# Fitting a minibinder to a DUF488 protein

A threonine sits between an arginine and a tryptophan on a helix of a DUF488 family protein from Cryosericum, our target. Together with a nearby arginine-rich loop, this helix forms the site for a 92-residue minibinder. All structures and binding effects here are computed, and none has been measured.

Target sequence: MPKPIQAKRVYEEYSPDDGTRVLVERLWPRGFTRERLHADSWLREIAPTAELRTWYAHDVAKWPEFVTRYTAQFDTQPDLVESLLQIARHGPLTLLYAAKDTEHNSALVLLNYLKGQLKAR

Starting binder: QSFAEMNVNQQSVRALQFLMGGQYQALYDALGIIRKGMGDDKEIVRIVRKARKLVRRLIADPGDQDLPAEIDDLLMQLAKQMQKYEARKAAQ

In silico complex, binder last:
């Protein structure tokens, strides 16, 4: 009985099928009101730390190491991870992100981590 | 440790922490210290001037929801340029 988990860029169209919509960016996305964004919650703390963001500084050459370090961050945040897993167990979960790079963004790292956690549990 | 005594990486992290924590005056002042210390790099000066202008606007209107993301983009550009600056100085 799988419940879908997805990541959606904030500029993609809202769907009632998105279920619970969680903004996983540390800063509010440019140009969005609360009404336009349709986020049910804002989980700033799960986003990459200041240390990780400034080290990465949008340098795609660092992406494999970024994935490793960001995944390690989740191990220090079990309560935050569990809060997202609980949402996913009770209905669809959509992670909202603002990044332009749809292949190298933090929300995809979190998405893949959560999918792995759901399979193992 | 004062901001001026921090290395480039520590300064970049602290500046972003000021933005995320809403400490906009502290961010404004920190950017000034960066410009003084690395004022021989034209790109750093350009980025800092632009960031300080936006931070000043955010100090005047702390509820602005767009400025933090614009400033964040500039801080990431700045961090990258400061890393290059440090690498050049270490090679001399």
């Amino acid at each position: 009985m799988p419940k879908p988990i997805q990541a959606k860029r904030v500029y993609e169209e809202y769907s009632p099928d998105d279920g619970t919509r969680v903004l996983v960016e540390r800063l509010w996305p440019r140009g969005f009101t609360r009404e336009r964004l349709h986020a049910d919650s804002w989980l700033r703390e799960i986003a990459p730390t200041a240390e990780l963001r400034t080290w990465y500084a949008h340098d795609v050459a660092k992406w494999p190491e970024f994935v490793t370090r960001y995944t390690a961050q989740f191990d220090t945040q079990p309560d935050l991870v569990e809060s997202l897993l609980q949402i996913a167990r009770h209905g669809p979960l959509t992670l909202l992100y603002a990044a332009k790079d749809t292949e190298h963004n933090s929300a995809l790292v979190l998405l893949n981590y959560l999918k792995g956690q759901l399979k193992a549990r | 440790q004062s901001f001026a005594e921090m290395n480039v990486n520590q300064q970049s992290v602290r500046a972003l922490q000021f933005l995320m924590g809403g400490q906009y005056q502290a961010l404004y002042d920190a950017l000034g210290i960066i410009r003084k210390g690395m004022g021989d790099d034209k790109e750093i000066v350009r980025i800092v001037r632009k960031a300080r202008k936006l931070v000043r606007r955010l100090i005047a209107d702390p509820g602005d929801q767009d400025l933090p993301a614009e400033i964040d983009d500039l801080l990431m550009q700045l961090a990258k340029q400061m890393q290059k600056y440090e690498a050049r100085k270490a090679a001399q």

The binder presents its helices 1 and 4 to the threonine, Thr54, and its surroundings. Each mutant is built on and compared with the template, the best design so far. Mutations are always in the binder.

## Around the target's Thr54

The first mutant, Ser12Asp, replaces a helix 1 serine that rests against the target's Thr54. Predicted affinity falls sharply, and no reliable pose emerges. A larger, charged group may be hard to accommodate so close to the threonine.

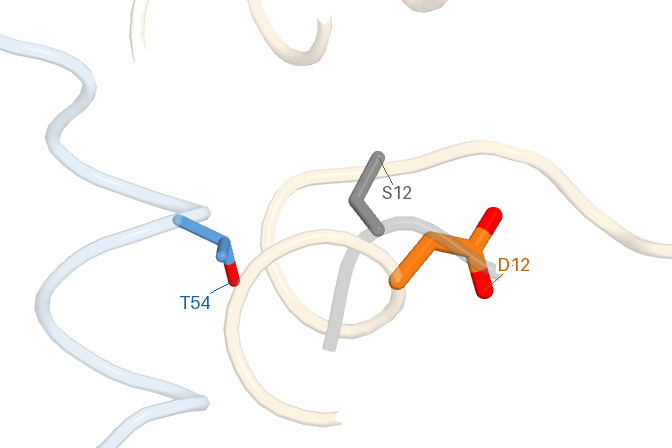
Ser12Asp overlaid on the template's pose beside Thr54, with the old side chain gray, the new one orange and target residues blue. These views use one predicted model apiece and draw its polar contacts as dashes; the description keeps to bonds found in a majority of the models.

Ser12Lys/Val13His/Leu16Gly alters the same serine, a valine touching the target's Ala50 and Glu51, and a leucine lying across its Ala50, Arg53 and Thr54. The mutant underperforms badly in silico, with no dependable placement. Crowding at 12 and 13 or a helix-loosening glycine could each be responsible.

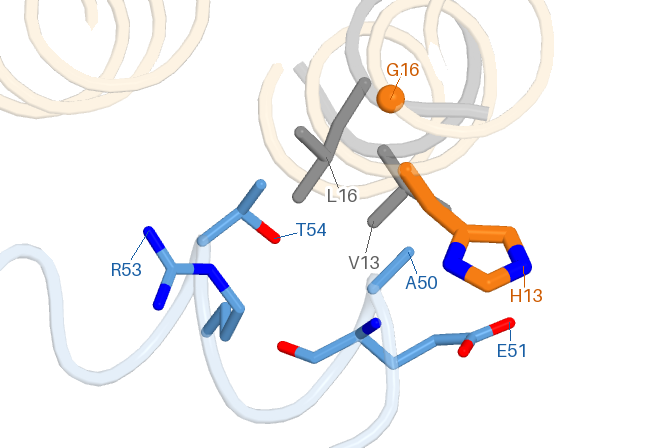
Val13His and Leu16Gly overlaid on the template's pose, near Ala50, Glu51, Arg53 and Thr54.

Asp66Met/Met76Arg/Ala79Val moves to helix 4. Asp66 leans on the target's Arg30 and hydrogen-bonds to its Gly31 backbone, Met76 covers Arg53, Thr54 and His58, and Ala79 grazes Thr54 and Ala57. This mutant is predicted to bind far more weakly, and its pose is uncertain. Removing an acid near one target arginine while adding a positive charge near another is a plausible cause.

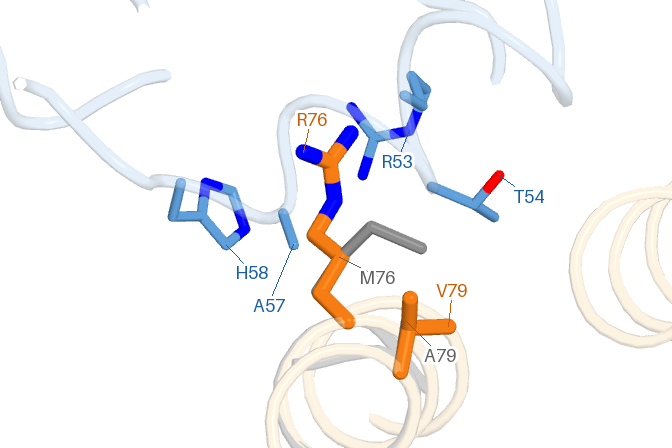
Met76Arg and Ala79Val overlaid on the template's pose, with Arg53, Thr54, Ala57 and His58.

Leu16Arg/Asp66Ser/Ala79Leu changes the leucine over the target's Arg53, the aspartate at its loop and the alanine near its Ala57. The combination is predicted to destabilize the complex severely. With no convincing pose, the effects of added charge, added bulk and the missing acid cannot be separated.

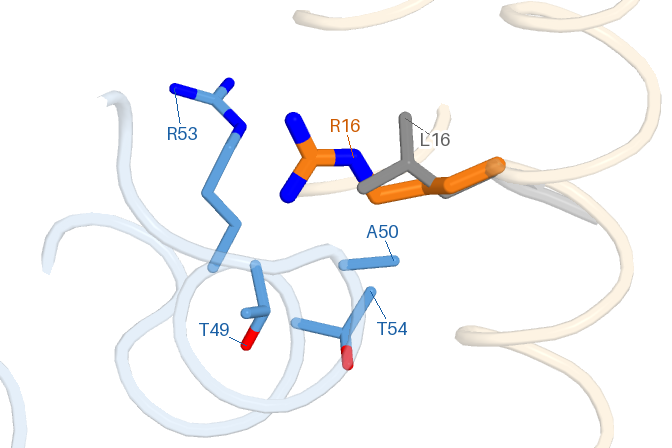
Leu16Arg overlaid on the template's pose, among Thr49, Ala50, Arg53 and Thr54.

Lys80Asp reverses the charge of a residue that only brushes the target's Ala57. Predicted affinity falls. Asp80 finds no lasting partner, and helix 1 adjusts: Leu16 leaves the target's Thr54, Val13 meets it, and Gln17 hydrogen-bonds to Glu51. The cause is unclear, though aspartate's poor fit within helices may contribute.

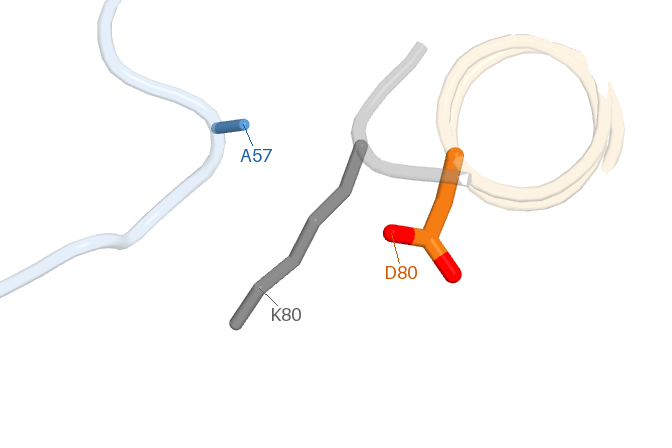
Lys80Asp beside the target's Ala57.

Leu16Arg now comes alone, replacing the leucine that spans the target's Ala50, Arg53 and Thr54. It is predicted to bind much more weakly, with no trustworthy pose. A long, positive side chain probably sits badly against Arg53, and this mutation could by itself account for the earlier triple mutant's decline.

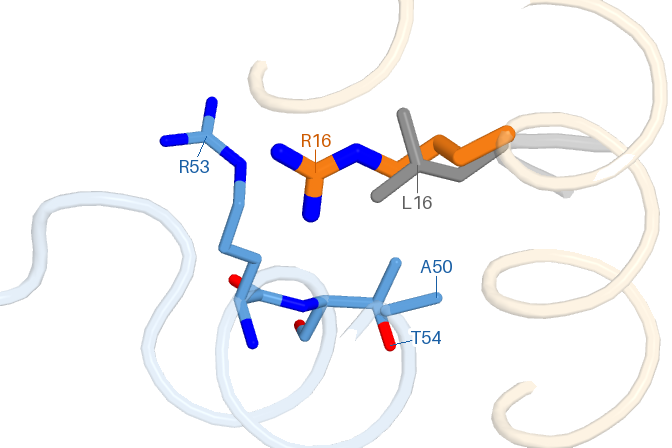
Leu16Arg overlaid on the template's pose, facing Ala50, Arg53 and Thr54.

## Helix 4 and the target's Arg30 loop

Asp66Ala/Ala79Ser/Lys80Leu changes the loop-binding aspartate and the residues that skim the target's Ala57. The mutant underperforms in silico. Ala66 hardly reaches Arg30 and loses the Gly31 hydrogen bond, Ser79 just grazes Thr54, and Leu80 has no steady contact. Val13 and Gln17 gain contacts on the target helix, but Ser12 and Leu16 leave Thr54 and Met76 leaves Arg53. The losses seem to outweigh the gains.

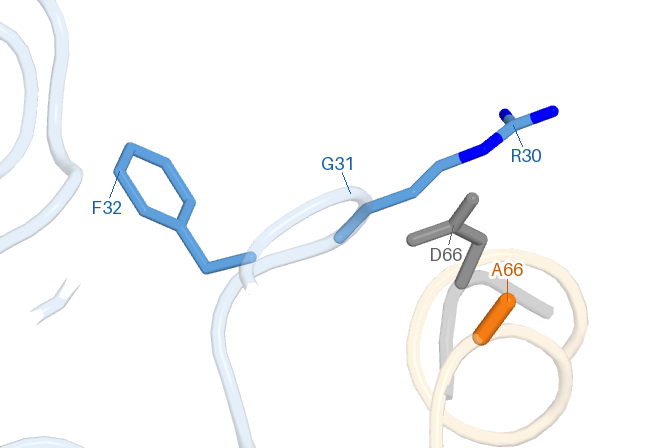
Asp66Ala beside the target's Arg30, Gly31 and Phe32.

In Ser12Asn/Asp66Leu/Gln83Trp, the serine on the target's Thr54 and the aspartate at its loop change along with a glutamine that hydrogen-bonds to the Thr54 backbone. Predicted affinity drops steeply, and no pose is well supported. Leucine and tryptophan may be poor substitutes for the polar groups that bonded to the target's backbone.

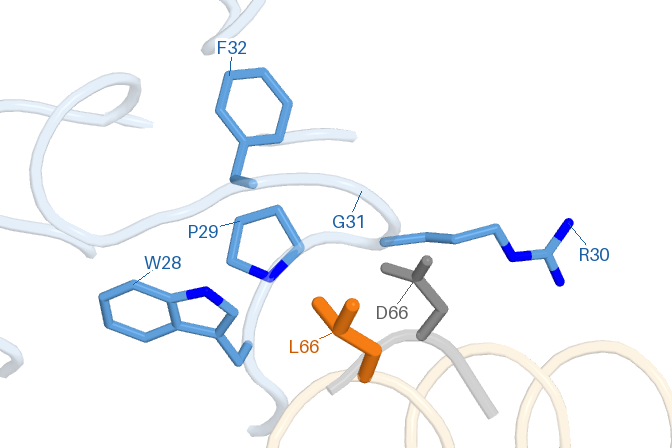
Asp66Leu against the target loop from Trp28 to Phe32.

Gln17Ser/Asp66Glu/Gln83Asp shortens a glutamine that skirts the target's Ala50 and Glu51, lengthens the acid at Arg30, and replaces the glutamine bonded to Thr54. It is predicted to destabilize the complex, and the pose is again doubtful. Aspartate at 83 cannot normally donate a hydrogen bond, which may matter, but the mutant does not isolate it.

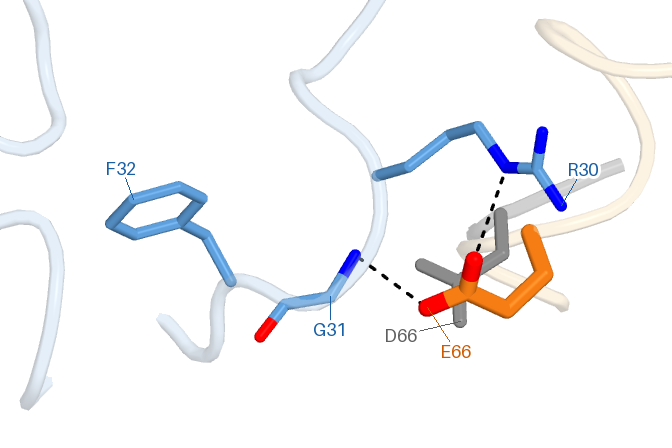
Asp66Glu near the target's Arg30, Gly31 and Phe32.

## Along the target helix, from Ala50 to His58

Asn9Gln lengthens a helix 1 residue that has no consistent contact with the target. Predicted affinity rises greatly, and this mutant becomes the template. Gln9 hydrogen-bonds to the target's Thr54 and Glu51 backbone and lies against Trp55. The reach may help, but glutamine also favors a helix more than asparagine does, so the gain could come from within the binder.

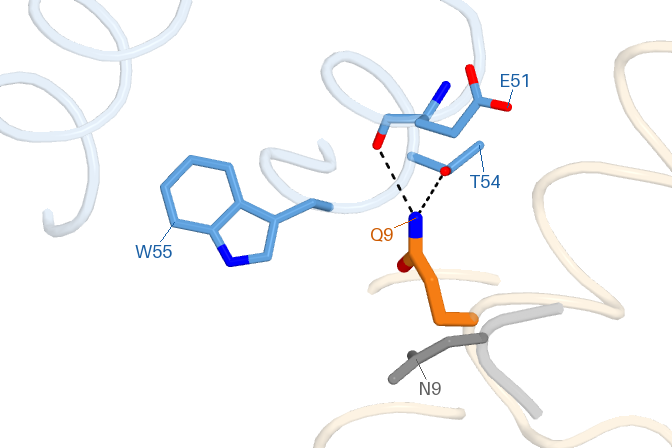
Asn9Gln with the target's Glu51, Thr54 and Trp55.

Val13Ala trims the valine that touches the target's Ala50 and Glu51. The mutant outperforms the template in silico and replaces it. Alanine keeps both contacts, while Leu16 settles against Arg53, and Gln17 meets Ala50 and hydrogen-bonds to Glu51. A smaller side chain probably lets the helices sit closer.

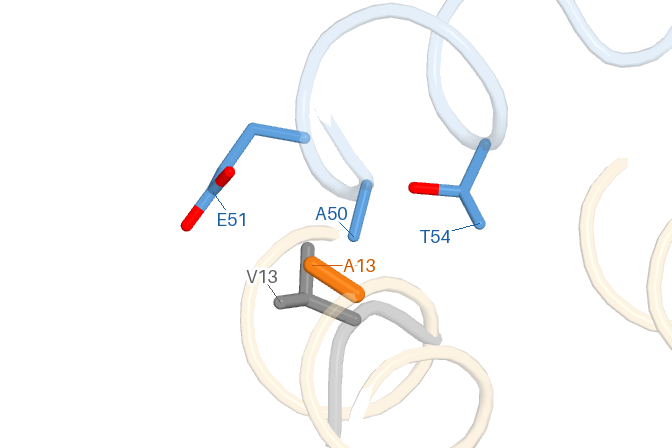
Val13Ala opposite the target's Ala50, Glu51 and Thr54.

Ser12Ala/Met20Glu/Met76Ile changes the serine on the target's Thr54 and two methionines. Met20 touches Arg26 and Ala50, with a backbone hydrogen bond to Arg44, and Met76 covers Arg53, Thr54 and His58. The mutant is predicted to bind more tightly, so all three mutations carry forward.

Ala12 stays on Thr54. Glu20 gives up Ala50 but adds a salt bridge to Arg53, and Ile76 extends its coverage to Ala57. The binder's Leu19 also gains contact with Leu27, and its Lys80 with Ala57. Better charge pairing and snugger packing could both contribute.

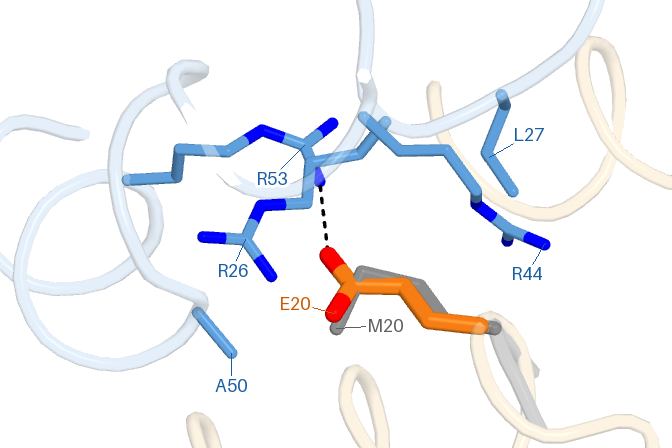
Met20Glu among the target's Arg26, Leu27, Arg44, Ala50 and Arg53.

Gln9Ala removes the side chain that reaches the target's Glu51, Thr54 and Trp55. Predicted affinity is essentially unchanged, and the template keeps Gln9. Alanine makes no steady contact, so those interactions appear dispensable here. The earlier gain may owe more to replacing asparagine with a good helix former.

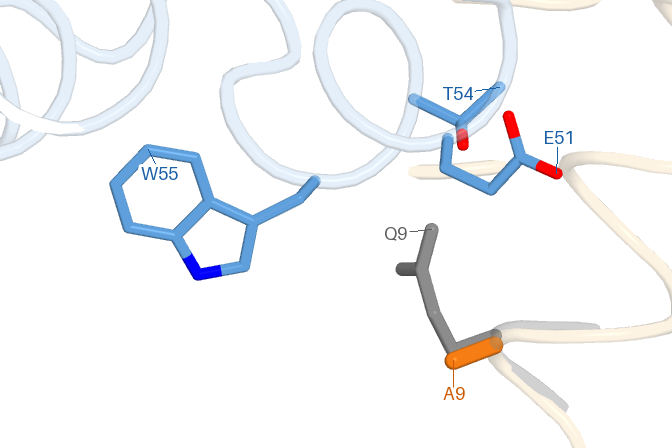
Gln9Ala near the target's Glu51, Thr54 and Trp55.

## Across the helix and its neighboring loops

Gln9Leu/Ala12Val/Asp66Glu changes the glutamine and alanine on the target's Thr54, plus the aspartate at Arg30 and Gly31. The mutant is predicted to bind more weakly. Leu9 touches Thr54 and Trp55, Val12 stays on Thr54, and Glu66 adds a salt bridge to Arg30 while keeping the Gly31 bond. Although Ala13 gains Ala50, Leu16 loses Arg53, Ile76 loses Thr54, and Gln83 loses a bond to the Trp55 backbone. Extra bulk may be wedging the helices apart.

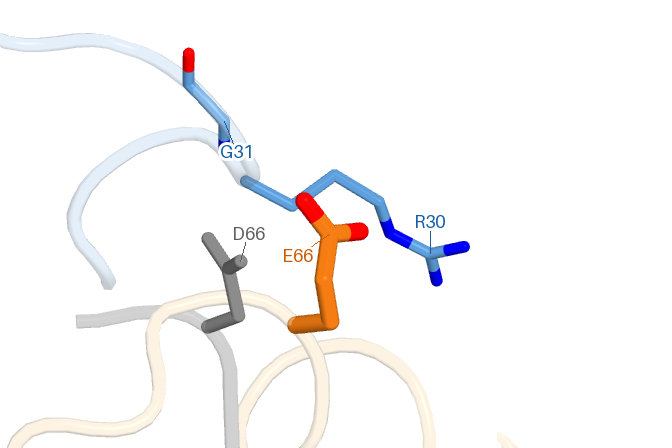
Asp66Glu with the target's Arg30 and Gly31.

Ala13Gly/Leu16Ala/Leu19Val shrinks residues that touch, respectively, the target's Glu51, its Ala50, Arg53 and Thr54, and its Leu27. The mutant performs about as well as the template in silico and is not kept. Gly13 makes only glancing contact, Ala16 retains just Ala50, and Val19 still meets Leu27. This face seems to tolerate smaller side chains.

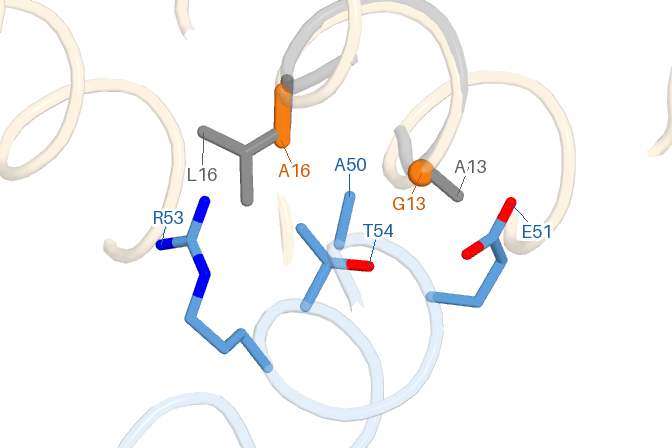
Leu16Ala and Ala13Gly opposite Ala50, Glu51, Arg53 and Thr54.

Glu20Trp/Ala69Asp/Ile76Gln replaces the glutamate paired with the target's Arg53, an alanine against Arg30, and the isoleucine spanning Arg53 to His58. Predicted affinity falls a long way, and the binder adopts a different pose. Trp20 lies on the target's Asn112, Lys115, Gly116 and Lys119, Asp69 pairs with those lysines, and Gln76 has no steady contact. Losing both a salt bridge and nonpolar packing probably undermines the original site.

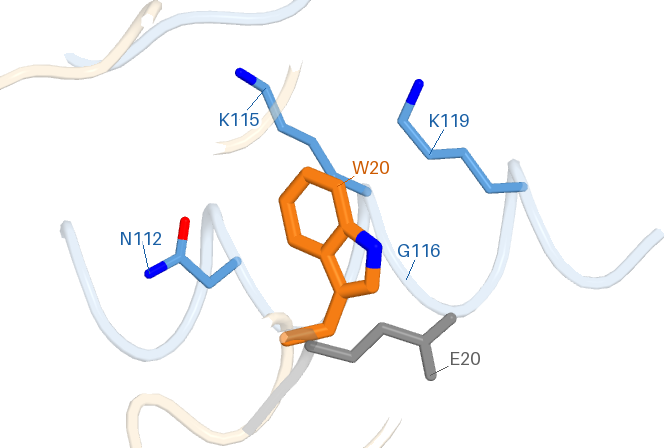
Glu20Trp with the old binder overlaid on the new pose, near Asn112, Lys115, Gly116 and Lys119.

## What this target wants

The best design carries Asn9Gln/Ser12Ala/Val13Ala/Met20Glu/Met76Ile. It far outperforms the start in silico and has a confidently predicted interface.

Final binder: QSFAEMNVQQQAARALQFLEGGQYQALYDALGIIRKGMGDDKEIVRIVRKARKLVRRLIADPGDQDLPAEIDDLLIQLAKQMQKYEARKAAQ

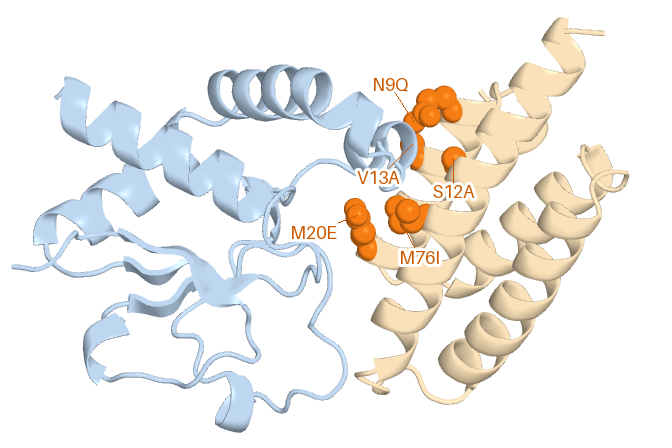
The final complex, with the target pale blue, the binder pale orange and the changed side chains as orange spheres.

Against the target's Ala50 to Thr54 stretch, the predictions favor small residues at binder positions 12 and 13, and a helix-friendly glutamine or alanine at 9. Leucine suits position 16, though alanine is tolerated in combination. Nonpolar Ile76 covers the target from Arg53 to His58.

The target's arginines are met by acids: Glu20 and Asp72 at Arg53, and Asp66 and Glu70 at Arg30. Gln17 hydrogen-bonds to its Glu51, and Gln83 to its Lys62 and the backbone of Thr54 and Trp55. Support for these roles comes from modelled contacts and combined mutations.

The clearest things to avoid, by prediction, are aspartate at 12 or 80, arginine at 16 and asparagine at 9. Every mutant that enlarges position 12, replaces Asp66 or Gln83, or makes 76 polar also underperforms in silico, mostly alongside other changes. Overall, the predictions favor a compact helical face on Thr54, with acids placed to meet the nearby arginines.